# Substitutions in a minibinder against a PadR protein

The target is a transcription regulator PadR N-terminal domain-containing protein.

Target sequence: MHSQMLKGVLEGCILYIISQEEVYGYELSTKLNKYGFTFVSEGSIYPLLLRMQKEKLIEGTLKASSLGPKRKYYHVTDKGLEQLEEFKKSWGMVSTTVNNLLQGE

Starting minibinder: SALEAFLDALEANEDEFMDDYEDYVDELAEEVNKEKAPGPELGRRIKAQIDRFFRFYDRIVDEYEDSDDEDEREYLRNLREAYRKARAIYAALQ

A model of the two together, with the target as the first chain:
């Protein structure tokens, strides 16, 4: 992810995915690609996840596996749920406004 | 052995573990330490996993080395620490 605009949208989408179920990084990447975020590389989300953890929007928990390495599962915090609601409102306004503007192409 | 099971899981789930290399390097170091003196075959398998991490690390460095974003810079610093640990494991297998 190289665009600052897309980073903000991507963070909102990540909050939504994590709010639906706990996931680890590979699962998150896979889900984003499935929804059409095919420009999201394996390494592109981890700085965003680090930021979101620092802002206390999400938390990671290392979960043991019976075989192999532990995995860090993310869940959304109460603050993260509030941010998700703000994202939904903001996206609604931005998408409508931009689409109205572009109608005059 | 526990180390063999750990390596089996890494080899079978290659894509799933690529993005958590910080944690995996620490766990690999613990399992290697418990094994004491891994034989040549197990050493080769360990080095192969570390080589996968080195290639991932190189890609991340190429992508973010010129970044002025503090979160990207912090992510790279964390991977450099894991890189140092992986180098130590690699050297200890001699």

All structures and changes in binding described here come from computation, not measurement.

## Trial 1: A5E + D71E

In the starting binder, Ala5 in helix 1 has no lasting target contact, while Asp71 in helix 4 forms salt bridges with target Arg51 and Lys54. Computed binding stays level, and neither substitution is kept. Glu5 grazes target Leu67, and Glu71 rests against target Pro47 and Arg51 without the bridges, perhaps trading charge pairing for packing.

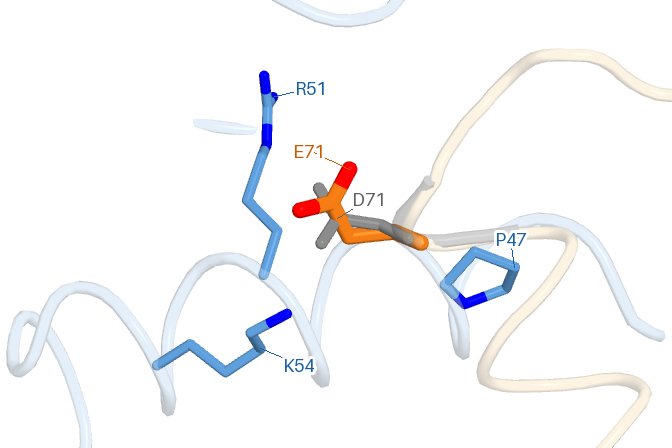
D71E, with the old side chain gray, the new one orange, and target Pro47, Arg51 and Lys54 blue. These views use one predicted model apiece and draw its polar contacts as dashes; the text counts only contacts that most of the models share.

## Trial 2: N13E + D15V + E16V + D19F

In the binder's first loop, Asn13 brushes target Arg71, Glu16 bonds to target Tyr24 and Arg71, Asp15 touches target Tyr26, and Asp19 hydrogen-bonds to target Tyr26 and Tyr46. The variant ranks about the same and is set aside. Glu13 takes over the Arg71 salt bridge, Val15 retains Tyr26, and Val16 makes little contact. Phe19 reaches target Ser29 and Glu42, with packing that may offset the lost hydrogen bonds.

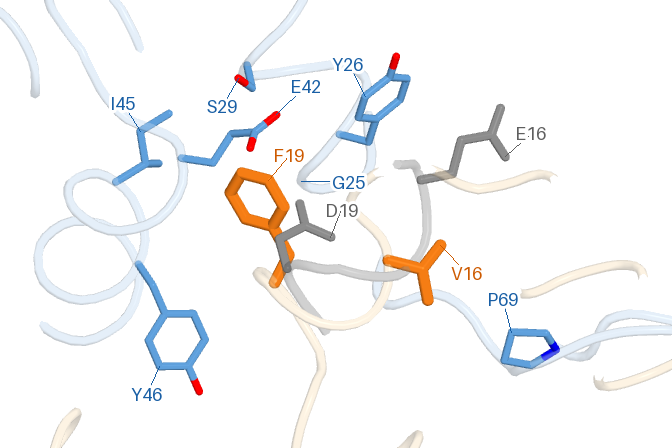
D19F + E16V beside target Tyr26, Ser29, Glu42, Tyr46 and Pro69.

## Trial 3: F6T + M18N + Y64V + E72F

Binder Phe6 covers target Gly68 and Pro69, and Met18 skims target Glu42. Binder Tyr64 and Glu72 touch target Pro47 and bond to target Gly43 and Lys7, respectively. The predicted effect is negative. The binder shifts: Thr6 loses contact, Asn18 stays peripheral, Val64 meets Gly43, and Phe72 retains Pro47 without a salt bridge. Uncovering Pro69, which binder Leu10 also leaves, may contribute.

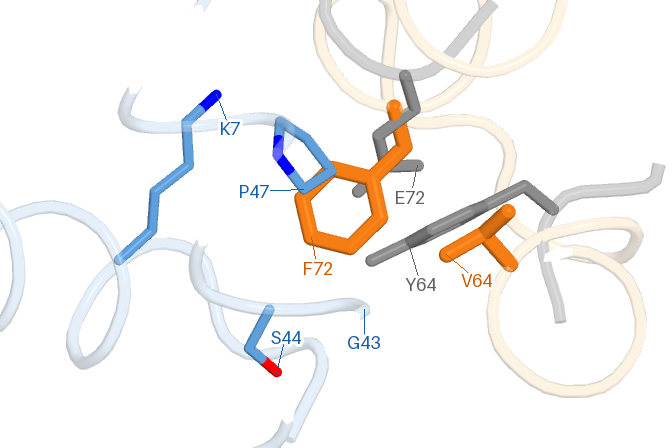
E72F + Y64V near target Lys7, Gly43, Ser44 and Pro47.

## Trial 4: D20E + D71P

Binder Asp20 lightly touches target Lys72, and Asp71 pairs with target Arg51 and Lys54. The predicted effect is neutral, so the starting design stays. Glu20 finds no steady partner, and Pro71 simply leans on Arg51. Binder Asp69 moves its salt bridge from target Lys7 to Arg51, possibly compensating for the missing charge.

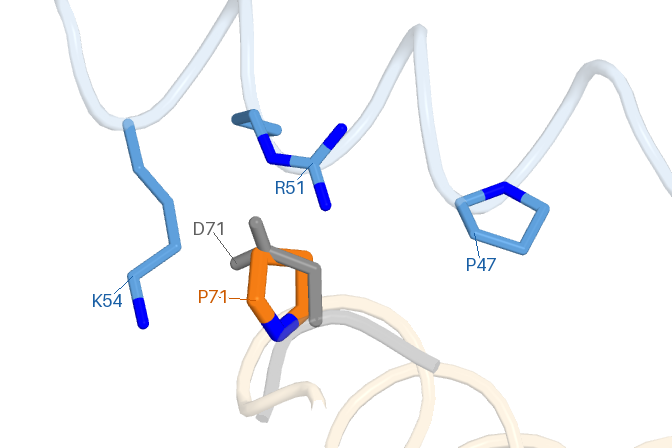
D71P beside target Pro47, Arg51 and Lys54.

## Trial 5: E16I + Y64Q

Binder Glu16 engages target Tyr24, Tyr26 and Arg71, while Tyr64 touches target Pro47 and hydrogen-bonds to the Gly43 backbone. The ranking hardly moves, and the pair is dropped. With the binder repositioned, Ile16 lies against target Pro69 and Arg71, and Gln64 preserves the backbone bond. The polar contacts of Glu16 appear replaceable.

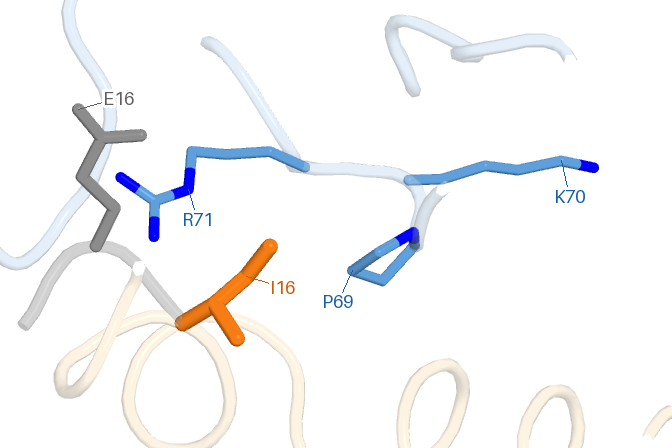
E16I near target Pro69, Lys70 and Arg71, with the old binder laid onto the new pose.

## Trial 6: E27Q + A82I

Binder Glu27 in helix 2 lies along target Pro69 and hydrogen-bonds to the Lys70 backbone; binder Ala82 has no regular contact. Computed binding is essentially unchanged, and neither substitution is retained. Gln27 reproduces the contacts and Ile82 adds none, suggesting that reach and hydrogen bonding matter more than charge at position 27.

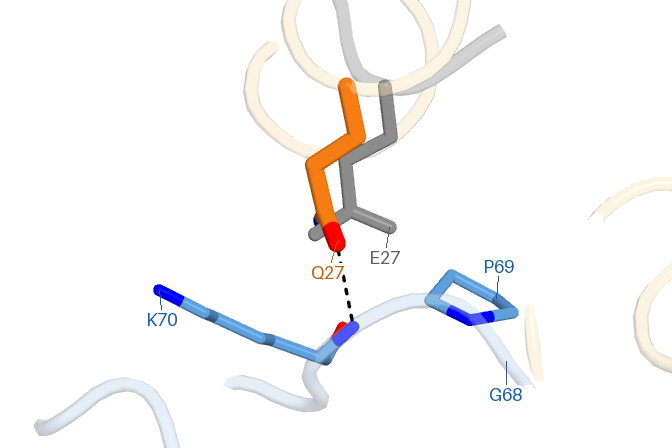
E27Q alongside target Gly68, Pro69 and Lys70.

## Trial 7: F6Y + F17W + D71L + E74K

Binder Phe6 and Phe17 both touch target Pro69. Binder Asp71 and Glu74 pair with target Lys54, Asp71 also with Arg51. The predicted loss is large. The variant cannot be placed reliably, so its contacts are unknown. Removing acids and adding a lysine opposite a basic patch could cause repulsion, though the enlarged rings may also fit poorly.

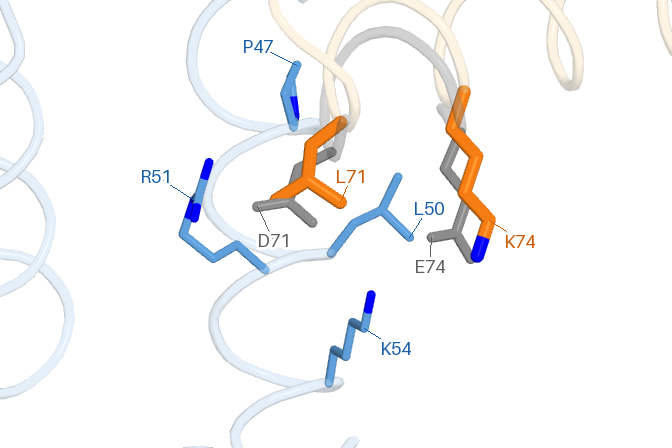
D71L + E74K with target Pro47, Leu50, Arg51 and Lys54.

## Trial 8: D15G + D20N + F56Y + D71E

Binder Asp15 touches target Tyr26, Asp20 grazes target Lys72, Phe56 in helix 3 lacks a steady partner, and Asp71 bridges to target Arg51 and Lys54. Computed binding goes up, making this the best design so far.

Tyr56 now reaches target Gly43, and the longer Glu71 stretches across target Pro47, Leu50 and Arg51 while pairing with Lys54. Gly15 and Asn20 make only faint contacts. The added packing plausibly helps, but D71E brings no gain alongside A5E in trial 1, so the credit belongs to the combination.

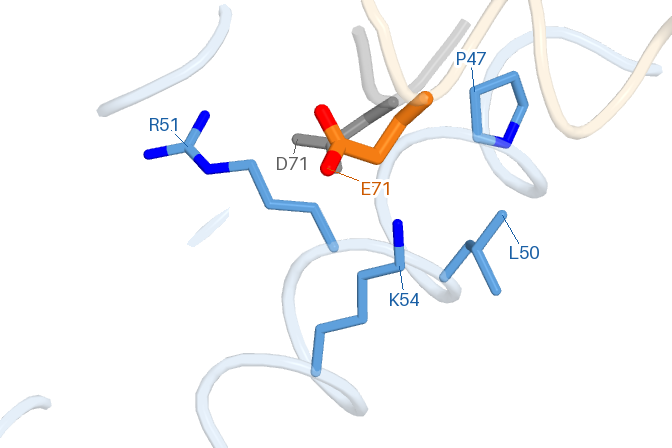
D71E among target Pro47, Leu50, Arg51 and Lys54.

## Trial 9: E16A + Y21P

In the updated binder, Glu16 forms a salt bridge with target Arg71, and Tyr21, early in helix 2, has no stable target contact. The pair is expected to help and is carried forward.

Ala16 settles against target Pro69, while Pro21 stays off the interface. Nearby, the backbone of binder Asn13 gains a hydrogen bond to Arg71, and binder Glu14 gains one to target Tyr26. Proline restricts the backbone and often suits the start of a helix, so together with the smaller alanine it may favor a better-fitting loop.

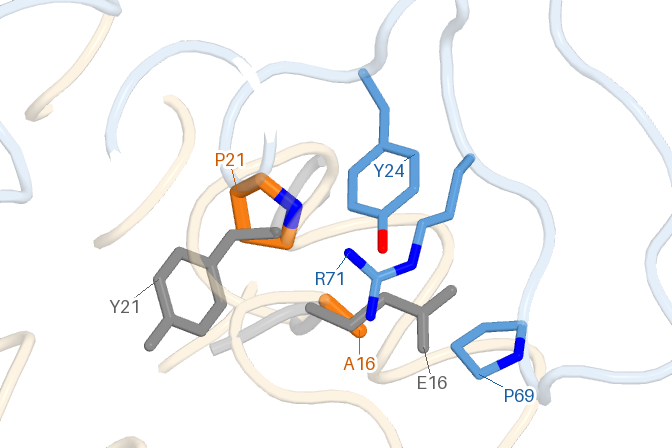
E16A + Y21P with target Tyr24, Pro69 and Arg71.

## Trial 10: N20E + Y24W

Binder Asn20 only brushes target Leu62 and Lys70, and binder Tyr24 just reaches target Pro69. The variant ranks better and becomes the best design so far. Glu20 lies against target Lys72, whereas Trp24 remains at the edge of Pro69. A long acidic side chain should suit a lysine neighbor, but no salt bridge appears, and Glu20 makes no steady contact in trial 4. Any benefit may depend on the altered loop or on Trp24.

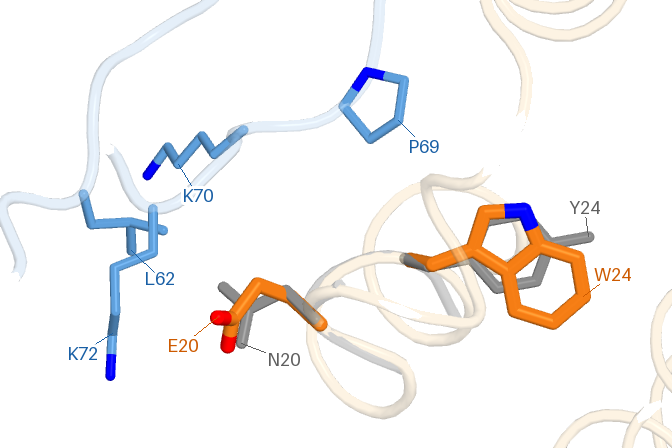
N20E + Y24W near target Leu62, Pro69, Lys70 and Lys72.

## Trial 11: F6Q + A16L + E20A + E72Y

Binder Phe6 and Ala16 share target Pro69, Glu20 meets target Lys72, and Glu72 meets target Pro47. Computed binding goes down sharply. Gln6, Leu16 and Tyr72 keep the proline contacts, but Gln6 leaves target Gly68 and Ala20 leaves Lys72. The hydrogen bonds gained in trial 9 disappear, perhaps because the bulkier leucine displaces the loop.

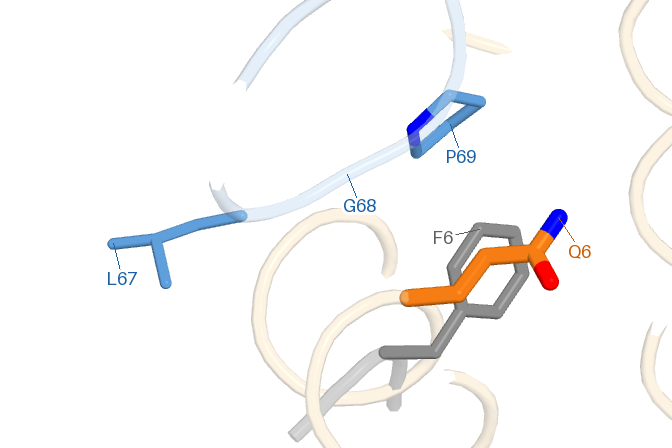
F6Q beside target Leu67, Gly68 and Pro69.

## Trial 12: E20I + E71R

Binder Glu20 rests on target Lys72, and binder Glu71 now pairs with both Arg51 and Lys54 of the target. The design ranks far worse, and no dependable bound arrangement emerges. Arginine facing the basic patch is probably repelled, although the loss of Glu20 could also matter.

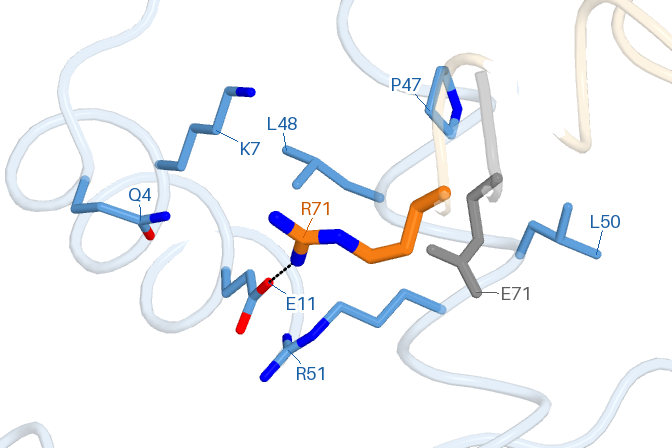
E71R near target Lys7, Pro47, Leu50 and Arg51.

## Trial 13: Y56H + Y64V + D69E + Y75V

Binder Tyr56, Tyr64 and Tyr75 together cover target Gly43, Tyr46 and Pro47, while Asp69 pairs with target Lys7 and Arg51. The predicted effect is strongly negative. His56 hydrogen-bonds to target Glu42 and Val75 keeps its partners, but Val64 leaves Pro47 and Glu69 forms no salt bridges. Reduced aromatic coverage and lost charge pairing are both plausible causes.

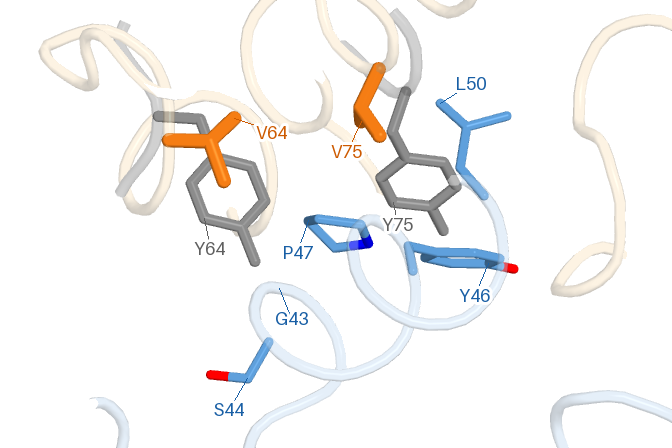
Y75V + Y64V opposite target Gly43, Tyr46 and Pro47.

## Trial 14: L10F + M18Y

Binder Leu10 touches target Pro69, and Met18 fits among target Tyr26, Glu42 and Tyr46. These substitutions are expected to hurt considerably. Phe10 retains Pro69, but Tyr18 merely skims Tyr46, and binder Asn13 and Glu14 lose hydrogen bonds. A rigid ring may be unable to follow a surface that flexible methionine fits.

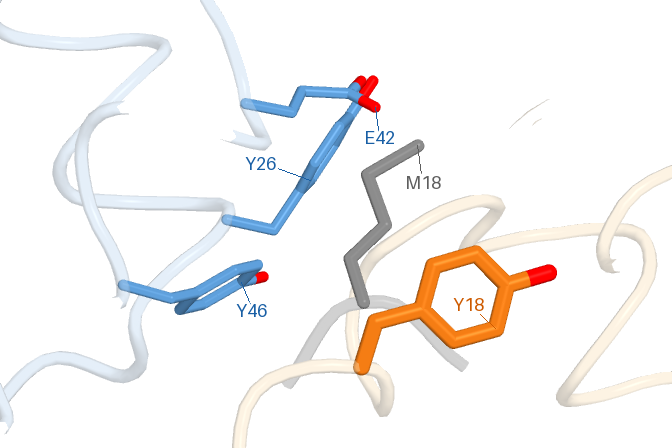
M18Y with target Tyr26, Glu42 and Tyr46.

## Trial 15: F6Y + E27D + Y56H + E72K

Binder Phe6 and Glu27 hold the target loop from Gly68 to Lys70, Tyr56 touches target Gly43, and Glu72 touches target Pro47. The result is a predicted loss. Tyr6 and His56 make only glancing contacts, Asp27 exchanges the backbone hydrogen bond for a salt bridge to Lys70, and binder Lys72 stays on Pro47. Looser packing may outweigh the new charge pair.

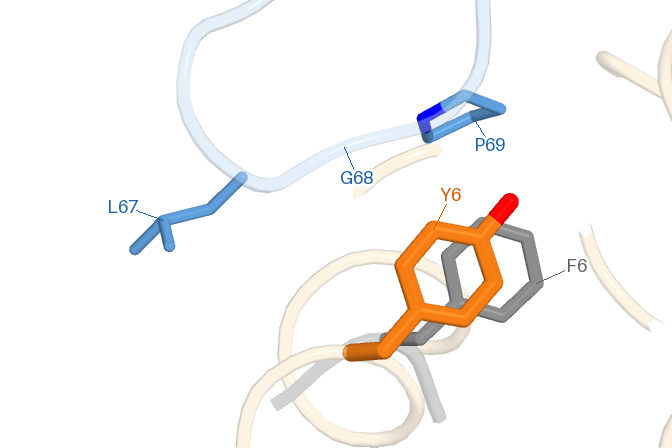
F6Y next to target Leu67, Gly68 and Pro69.

## Trial 16: E14D + D19G + Y56A + Y75F

Binder Glu14 and Asp19 form a polar network with target Tyr26, Tyr46 and Arg71. Binder Tyr56 and Tyr75 cover target Gly43, Tyr46 and Pro47. Computed binding falls steeply. Asp14 touches Tyr26 without bonding, Gly19 keeps only faint contacts, and Ala56 loses contact, though Phe75 still packs. Dismantling the network probably contributes, since glycine, unlike Phe19 in trial 2, offers no side chain in return.

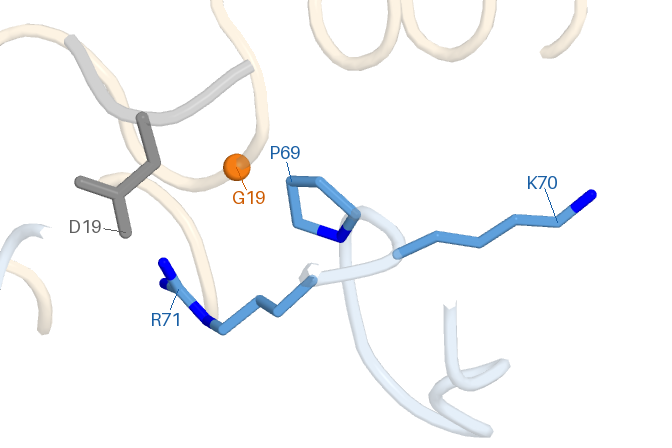
D19G near target Pro69, Lys70 and Arg71, with the old binder laid onto the new pose.

## Trial 17: R59L + E74L

Binder Arg59 forms a salt bridge with target Glu42, while Glu74 pairs with target Lys54 and touches Leu50. A large predicted loss follows. Leu59 has no steady partner, and Leu74 keeps only Leu50. With that packing preserved, the missing salt bridges are the likeliest cause, though their contributions cannot be separated.

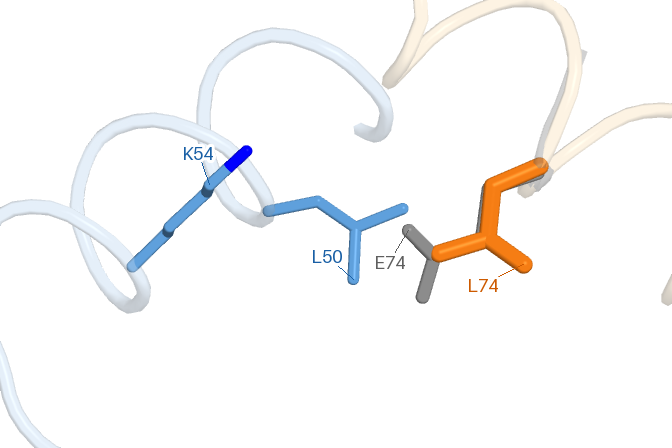
E74L beside target Leu50 and Lys54.

## The design carrying D15G + E16A + D20E + Y21P + Y24W + F56Y + D71E

The overall best design comes from trial 10 and ranks far better than the start, with a confidently predicted interface.

Final sequence: SALEAFLDALEANEGAFMDEPEDWVDELAEEVNKEKAPGPELGRRIKAQIDRFFRYYDRIVDEYEDSDDEEEREYLRNLREAYRKARAIYAALQ

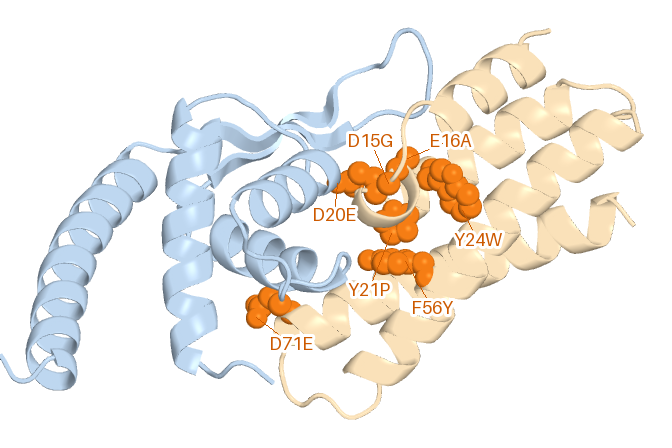
The final complex, with the target pale blue, the binder pale orange, and side chains that differ from the start as orange spheres.

Because every trial combines substitutions, preferences at single positions remain inferences. The predictions favor acidic binder residues at 69, 70, 71 and 74 facing target Lys7, Arg51 and Lys54, with binder Arg59 opposite target Glu42. Beside these charges, they favor aromatic side chains at binder 56, 64 and 75 over target Gly43, Tyr46 and Pro47.

Around target Pro69, the favored binder offers Phe6, Leu10 and a long hydrogen-bonding side chain, glutamate or glutamine, at 27. Its first loop combines small residues at 15 and 16, flexible Met18, and polar bonds from Asn13, Glu14 and Asp19 to target Tyr26, Tyr46 and Arg71. Binder Glu20 meets target Lys72, while Pro21 and Trp24 accompany predicted gains that their own contacts do not explain.

The predictions disfavor positive charge opposite the basic patch, leucines in place of the salt bridges at binder 59 and 74, reduced aromatic coverage, and combinations that undo the refined loop's hydrogen bonds.